The target is a tRNA (guanosine(18)-2'-O)-methyltransferase from a Crocinitomicaceae bacterium, possibly a single domain of it: MPSIDKLTESLYTFLTEERKQRFEKVLNKRTRHIALILEDVYQSRNTSAIMRSADGIGIQDFHIIETIHKWNKNKSVSKGASSWLTLNKYDSIDSCIEKVKSLGYRIVATSPHEGGYTPDTLPIDKPVAIVMGTELNGITPPLMSKVDDYLEIPMLGFSESFNISVASSIITSRLRNRLNEMKIDDGLSDKEKAELRLVWAYNSLNDPEAIMRHLGLELPEEIRSKIL

The starting design is an 85-residue helical minibinder: MKSIREILKEAEKILEEGGPEGYKEFKELFEEFVEQIDDADEEDVEIMWRLLFKFRRRYPEYEKEYQEMLKEFIKALKKYYERNQ

A model of the two together, with the target as the first chain:
Amino acid sequence: MPSIDKLTESLYTFLTEERKQRFEKVLNKRTRHIALILEDVYQSRNTSAIMRSADGIGIQDFHIIETIHKWNKNKSVSKGASSWLTLNKYDSIDSCIEKVKSLGYRIVATSPHEGGYTPDTLPIDKPVAIVMGTELNGITPPLMSKVDDYLEIPMLGFSESFNISVASSIITSRLRNRLNEMKIDDGLSDKEKAELRLVWAYNSLNDPEAIMRHLGLELPEEIRSKIL
Amino acid sequence: MKSIREILKEAEKILEEGGPEGYKEFKELFEEFVEQIDDADEEDVEIMWRLLFKFRRRYPEYEKEYQEMLKEFIKALKKYYERNQ
């Protein structure tokens, strides 16, 4: 079985130097300290905007609870930013919350709650996973019952709330800026970067399975789960 | 004592009418719902959850009352889901 680095080198022959240099630039700005939790995402305009903004801010991890809707990566219209992100999928609220807490995350609901935090005041000395409600249903009562803390954007005008994709961008942008100021070692490990180089190279190819067959190569099982 | 379904029906009607005493009547029904929450199924819980959001839109001048109800409801939900699984 070739190493991850060797597989990456093989796929890199199909990429420009500019693309490879961009991978390095982006990898060096990625963080896992801030993650997003989405419940029963409809592959909608708002969901796509949330993912695009997260990618632009350097957030790598999404946790997607699929009790009603399943994420379908084969829909070509959803191929944009999601190709560069890690989408962790769960059959239930409980399995998602258990896993995310086991990774050391504080789980924070985006909900109006007097005495809750703002993007400026939320403690981020530990990793945080931000739950975004959907436009149709918000955050469900079972999921709300399992969060650790609450986060609200202060509203200083007549409007009582932002659109959910706008709220996501405001929250994650402010948290990312605070994280950068704190000098916390929030970057990806060398192992994580190596894995992402392979995934991103694979996802850059027009027909990656045909290319892998042509080269006589197979992806390790642990990497295949990250592509699907 | 009103059933869970009667409470929800009356609460929704109050919010649709939006009279000046409605915020007070809704809060009374909300407290009655929370008192009986162990008898509610998950559909009923979701209905009251949505009614709280509607209350905030209908009675924006009563934000304090909304926040008190929301805090109480979340506390009740933590116990509800702990007891029912």

The site combines a short target helix carrying Pro141, Pro142, Met144 and Ser145 with a neighboring strand and loops. From binder helix 3, Val45, Glu46 and Trp49 gather around Pro141, with Trp49 also touching Met144 and hydrogen bonding to the Ile139 backbone, while Arg56 rests on Pro112. From binder helix 4, Ile74, Leu77, Lys78 and Tyr81 cover the target helix and Tyr150, and Gln67 and Lys71 meet the loop around His113.

All structures here are models, and every effect on binding is predicted from them rather than measured. Each design is compared with the parent, the best design up to that point.

With Gln67Arg, in helix 4, predicted affinity rises sharply. The glutamine lay against the target's His113 and Glu114 and hydrogen bonded to the Glu114 backbone. The longer, positively charged arginine instead forms a salt bridge with Glu152, a likely source of the gain. Elsewhere, the binder's Leu70 settles on Pro112 as Arg56 eases away from it, and Lys78 gains hydrogen bonds to the backbone of Ser145 and Val147. This design becomes the parent.

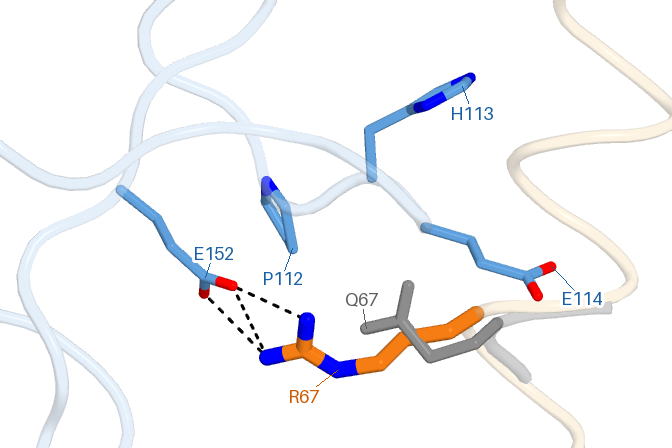
Gln67Arg, with the old side chain in gray, the new one in orange, and the target's Pro112, His113, Glu114 and Glu152 in blue. In every panel, a dashed line is a polar contact in that particular model; the discussion ignores those that don't recur across predictions.

Arg50Asn, in helix 3, leaves predicted affinity about where it was. The arginine lay against the target's Asn137, whereas the shorter asparagine makes no lasting contact, and binder Arg56 now rests on Glu160. The Asn137 contact appears dispensable, but the parent stays.

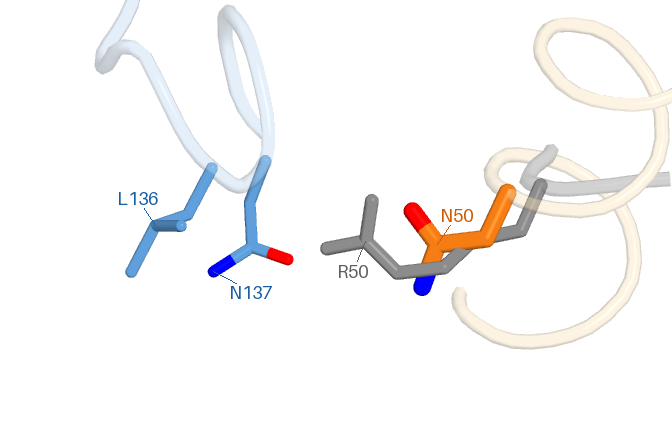
Arg50Asn beside the target's Leu136 and Asn137.

Predicted affinity falls with Leu77Val, in helix 4. Both side chains sit against the target's Pro141, so the contacts alone do not explain the loss. Valine is a carbon smaller and less favorable in a helix, and it may cover the proline ring less fully. Leu77 is retained.

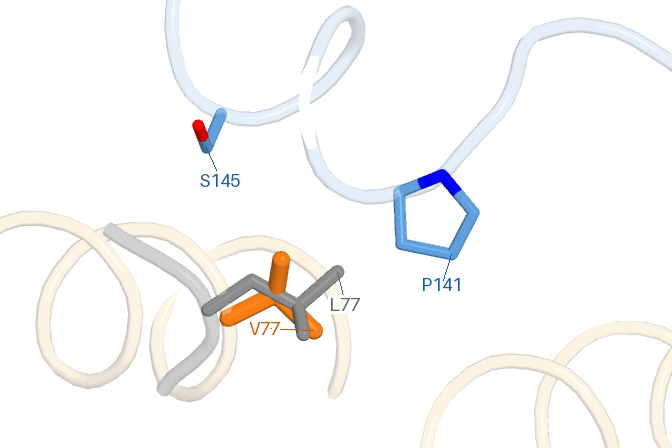
Leu77Val with the target's Pro141 and Ser145.

Combining Arg50Asn with Phe53Tyr, both in helix 3, makes little difference to predicted affinity. Position 50 again lets go of the target's Asn137. Phe53 had no stable contact, and the tyrosine, longer by a hydroxyl, only grazes Asn137 and Ile139. Neither mutation is kept.

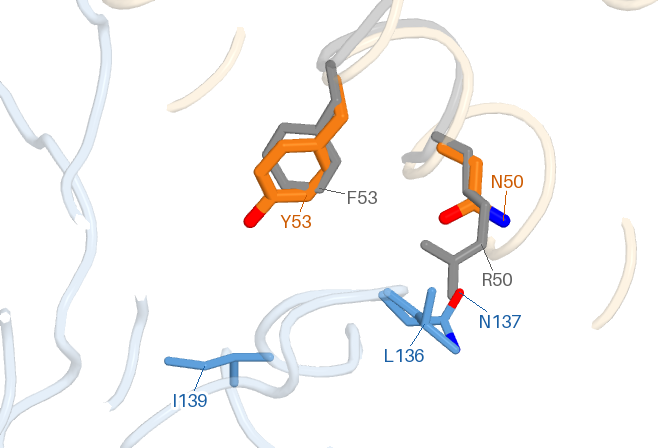
Phe53Tyr and Arg50Asn near the target's Leu136, Asn137 and Ile139.

For Phe53Tyr with Leu70Met, predicted affinity holds roughly level. Tyr53 now brushes the target's Ser111 and Met144. In helix 4, the flexible methionine gives up the leucine's contact with Pro112, which binder Arg56 takes over, and Lys78 loses its hydrogen bonds to the Ser145 and Val147 backbone. These contacts seem either modest in value or replaceable. The parent is unchanged.

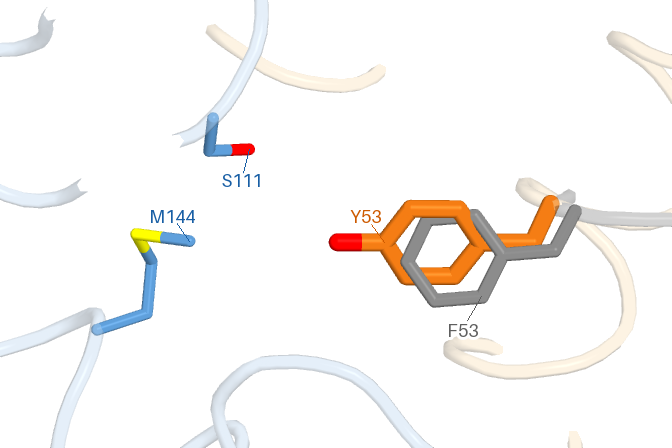
Phe53Tyr with the target's Ser111 and Met144.

Glu63Tyr, in helix 4, causes predicted affinity to fall. The glutamate had no regular partner on the target, while the tyrosine leans on Glu160. An added contact need not help: the ring may shield that carboxylate from water without balancing its charge, or the binder may miss the glutamate's contribution to its own helix. The mutation is dropped.

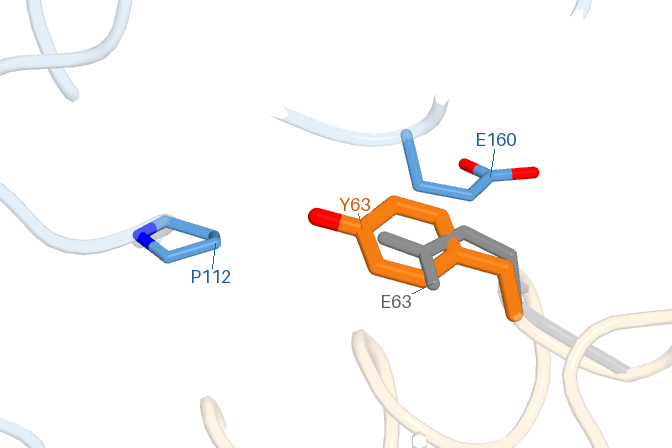
Glu63Tyr near the target's Pro112 and Glu160, with the old binder overlaid on the new pose.

When Lys13Arg accompanies Glu63Tyr, predicted affinity falls as well. Position 13, in helix 1, stays clear of the target with either residue. Tyr63 lies on Glu160 and hydrogen bonds to its backbone. Binder Trp49 also gains a hydrogen bond to the Asn137 backbone, Lys71 reaches Pro112, and Ile74 reaches His113. The richer interface does not explain the loss, but Glu63Tyr was unfavorable alone and is the likely cause. Both mutations are left behind.

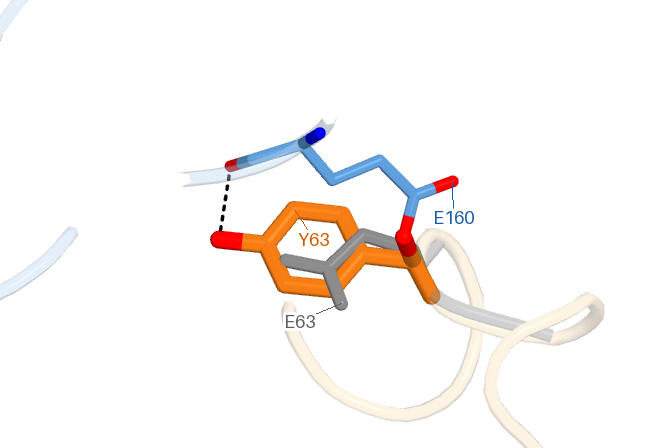
Glu63Tyr at the target's Glu160, with the old binder superimposed on the new pose.

Arg56Phe, in helix 3, brings a steep fall in predicted affinity. In the parent, the arginine only skims the target's Pro112 and Glu160, and the phenylalanine holds no contact at all. So light a touch hardly accounts for so large an effect. One possibility is that the positive charge attracts Glu160 and the other nearby glutamates without a fixed salt bridge, which a neutral ring cannot do. Arg56 stays.

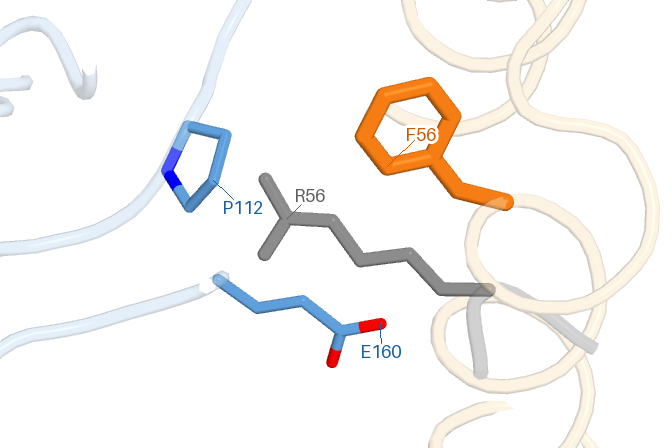
Arg56Phe with the target's Pro112 and Glu160.

Lys27Ile together with Phe53Tyr has no appreciable effect on predicted affinity. Position 27, in helix 2, is off the interface before and after. Tyr53 just reaches the target's Glu135, and its changing neighbors across designs suggest that it has no settled partner. The parent carries on.

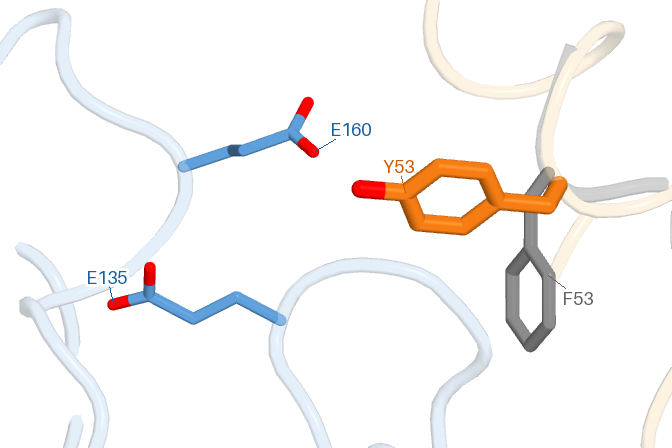
Phe53Tyr near the target's Glu135 and Glu160.

Predicted affinity is essentially unchanged by Phe30His, in helix 2. Neither ring engages the target, which fits the lack of effect, though it says little about how a more polar residue would affect the binder's stability. The mutation is not adopted.

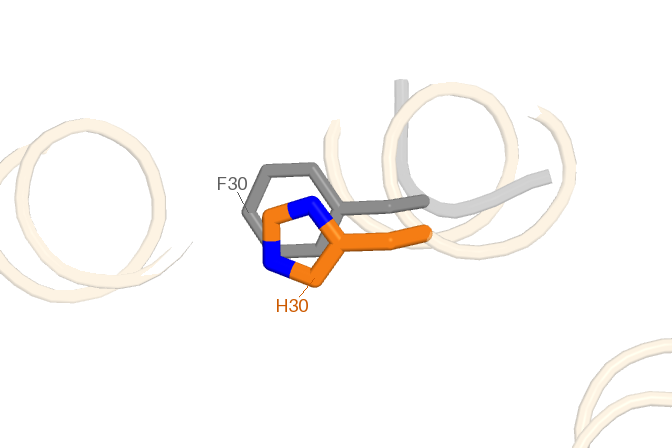
Phe30His, with no target residue close enough to be drawn.

With Leu70Lys, predicted affinity stays close to the parent's. The leucine's nonpolar contact with the target's Pro112 gives way to hydrogen bonds from the lysine to Ser111 and the Pro112 backbone. Binder Arg56 rests on Pro112 and Arg57 forms a salt bridge with Glu160, but Lys78 loses its backbone hydrogen bonds to Ser145 and Val147. Gains and losses may cancel, and Leu70 remains.

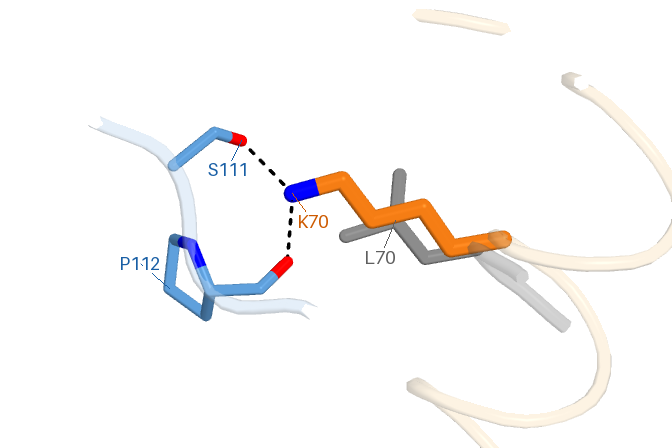
Leu70Lys beside the target's Ser111 and Pro112.

Glu35Leu paired with Arg50Asn barely moves predicted affinity. Position 35, in helix 2, has no hold on the target as either an acidic or a nonpolar residue. Asn50 keeps only a trace of the arginine's contact with Asn137, again at no evident cost. Neither change goes forward.

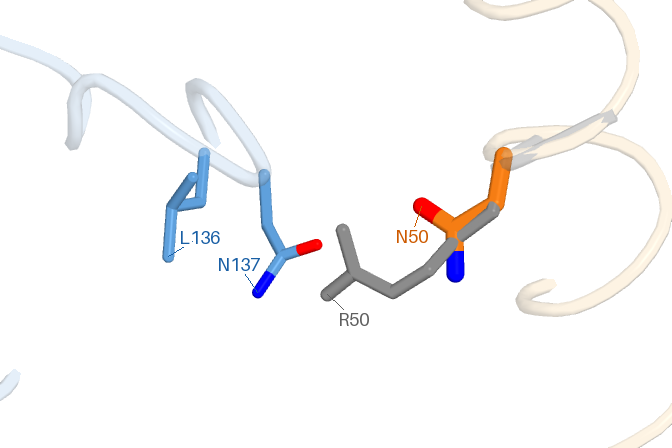
Arg50Asn next to the target's Leu136 and Asn137.

On making Arg56Tyr, predicted affinity falls, though less than with phenylalanine. The arginine's faint contacts with the target's Pro112 and Glu160 shrink to a faint contact with Glu160 alone. Both aromatic replacements remove the positive charge, which supports the electrostatic reading, and tyrosine's hydroxyl may suit these polar surroundings a little better than a bare ring. The parent keeps its arginine.

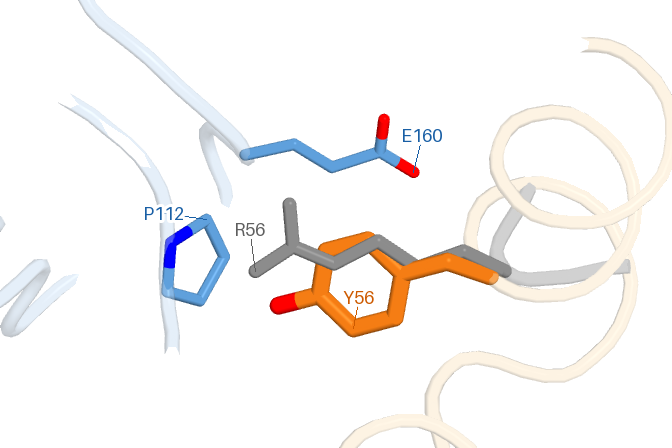
Arg56Tyr with the target's Pro112 and Glu160.

Arg56Asn combined with Arg67Tyr makes predicted affinity fall heavily. The model no longer places the binder reliably, so no new contacts can be described. The pair removes both the arginine that pairs with the target's Glu152 and the one near Glu160. Losing these charges beside an acidic surface is a plausible cause, but the shares cannot be separated. The design is set aside.

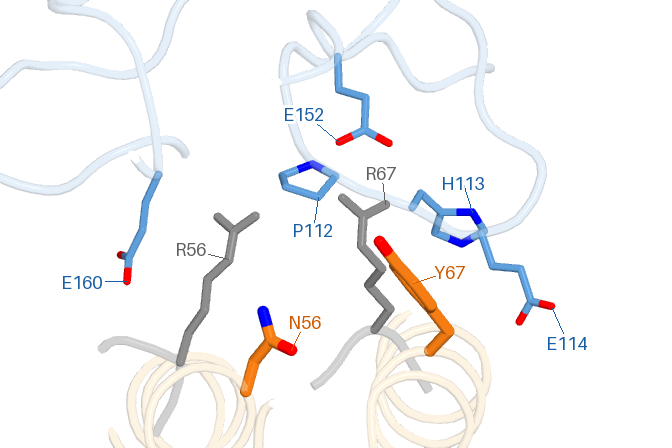
Arg67Tyr and Arg56Asn with the target's Pro112, His113, Glu114, Glu152 and Glu160.

Arg67Asn on its own produces a large fall in predicted affinity. The salt bridge to the target's Glu152 disappears, and the short asparagine lies against Glu114, hydrogen bonding to its side chain and backbone. The binder shifts on the target, with Leu70 sliding from Pro112 to His113. Like the original glutamine, this neutral amide engages Glu114 and fares much worse than arginine, suggesting that charge and reach toward Glu152 are what count. Arg67 is kept.

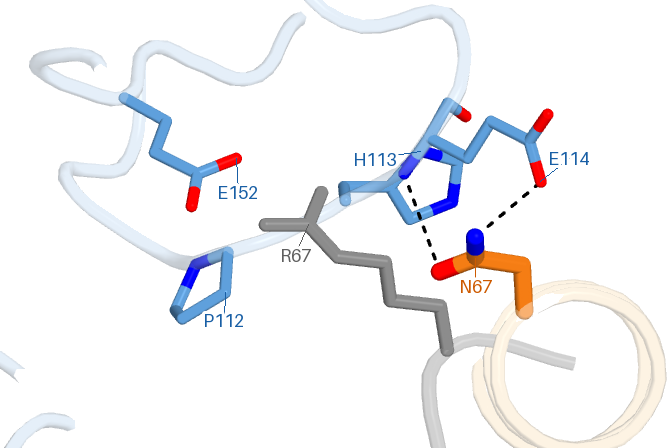
Arg67Asn among the target's Pro112, His113, Glu114 and Glu152.

Predicted affinity remains about the same with Arg50Gly. The arginine's contact with the target's Asn137 dwindles to a slight touch. Since even removing the side chain is tolerated, position 50 seems to contribute little. The parent stands.

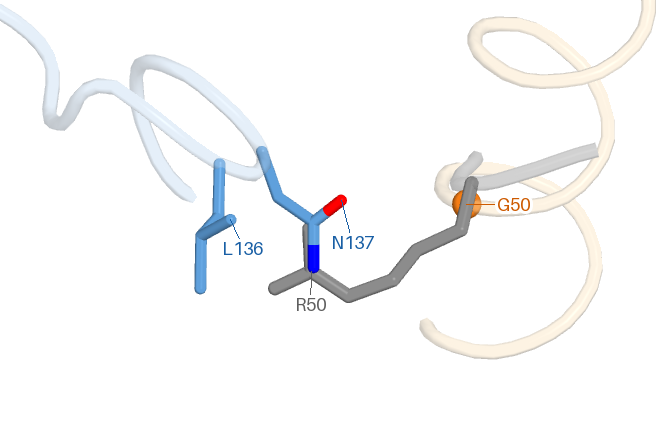
Arg50Gly near the target's Leu136 and Asn137.

Arg50Asn with Leu77Ile yields no clear change in predicted affinity. Asn50 scarcely reaches the target's Asn137, while the isoleucine keeps the leucine's contact with Pro141 and extends to Met144 and Ser145. Isoleucine branches at the beta carbon like valine but is as large as leucine, so the earlier loss with valine more likely reflects size than branching. Neither mutation is taken up.

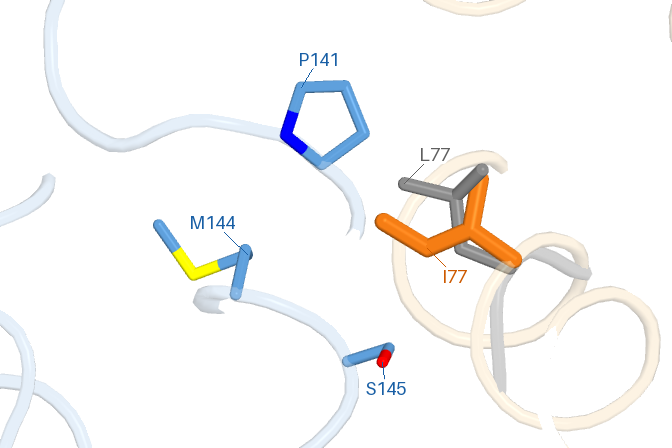
Leu77Ile with the target's Pro141, Met144 and Ser145.

With Phe53Tyr and Lys71Gly together, predicted affinity rises. Position 53 has no persistent target contact with either ring. In helix 4, Lys71 lay against the target's His113 and Glu114 and formed a salt bridge with Glu114, all of which glycine gives up. Meanwhile, binder Arg67 gains a contact with Pro112. Removing the lysine might let helix 4 sit more comfortably against this loop, but the contacts do not clearly explain the gain. Phe53Tyr appeared in earlier pairs without effect, yet neither mutation is tested alone, so the credit stays with the pair. Both are kept.

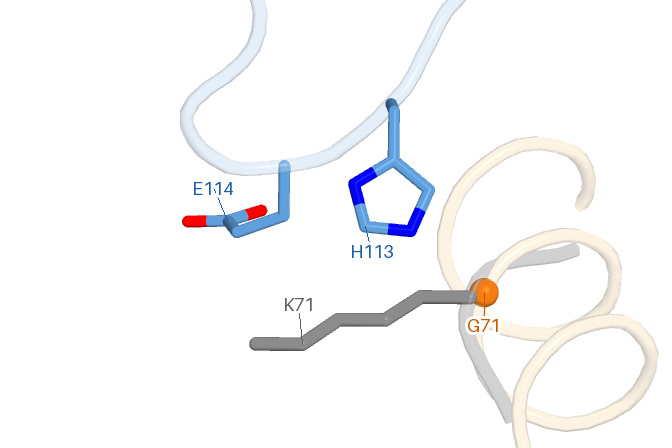
Lys71Gly beside the target's His113 and Glu114.

This is the best design overall. It carries Phe53Tyr, Gln67Arg and Lys71Gly, its interface is modelled with confidence, and its predicted affinity is far above that of the starting design: MKSIREILKEAEKILEEGGPEGYKEFKELFEEFVEQIDDADEEDVEIMWRLLYKFRRRYPEYEKEYREMLGEFIKALKKYYERNQ

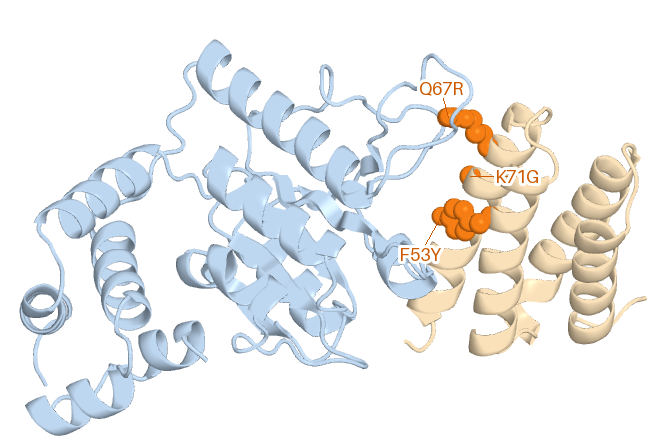
The whole final complex, with the target in pale blue, the binder in pale orange, and side chains that differ from the start as orange spheres.

The predictions favor a binder that covers the target's nonpolar patch around Pro141 and brings positive charge to the acidic region beside it. The clearest preference is for arginine at binder position 67, paired with Glu152, where glutamine and asparagine do much worse. Arginine is also favored at 56, near Glu160, despite its light contact. Position 77 appears to need a nonpolar side chain as large as leucine or isoleucine against Pro141.

The binder's Val45, Glu46, Trp49, Ile74 and Tyr81 complete the cover over Pro141, Pro142, Met144 and Tyr150, with Trp49 bonding to the Ile139 backbone and Lys78 to that of Ser145 and Val147. These residues are never varied, so their value is inferred from the models alone. Position 50 tolerates small residues, and 70 accepts lysine or, alongside Tyr53, methionine. Glycine at 71 is favored in combination with Tyr53.

The predictions argue against aromatic rings at 56, neutral amides at 67, valine at 77 and tyrosine at 63. They also caution against choosing by contacts alone: Tyr63 adds contacts while predicted affinity falls, and the best design gives up a salt bridge to Glu114.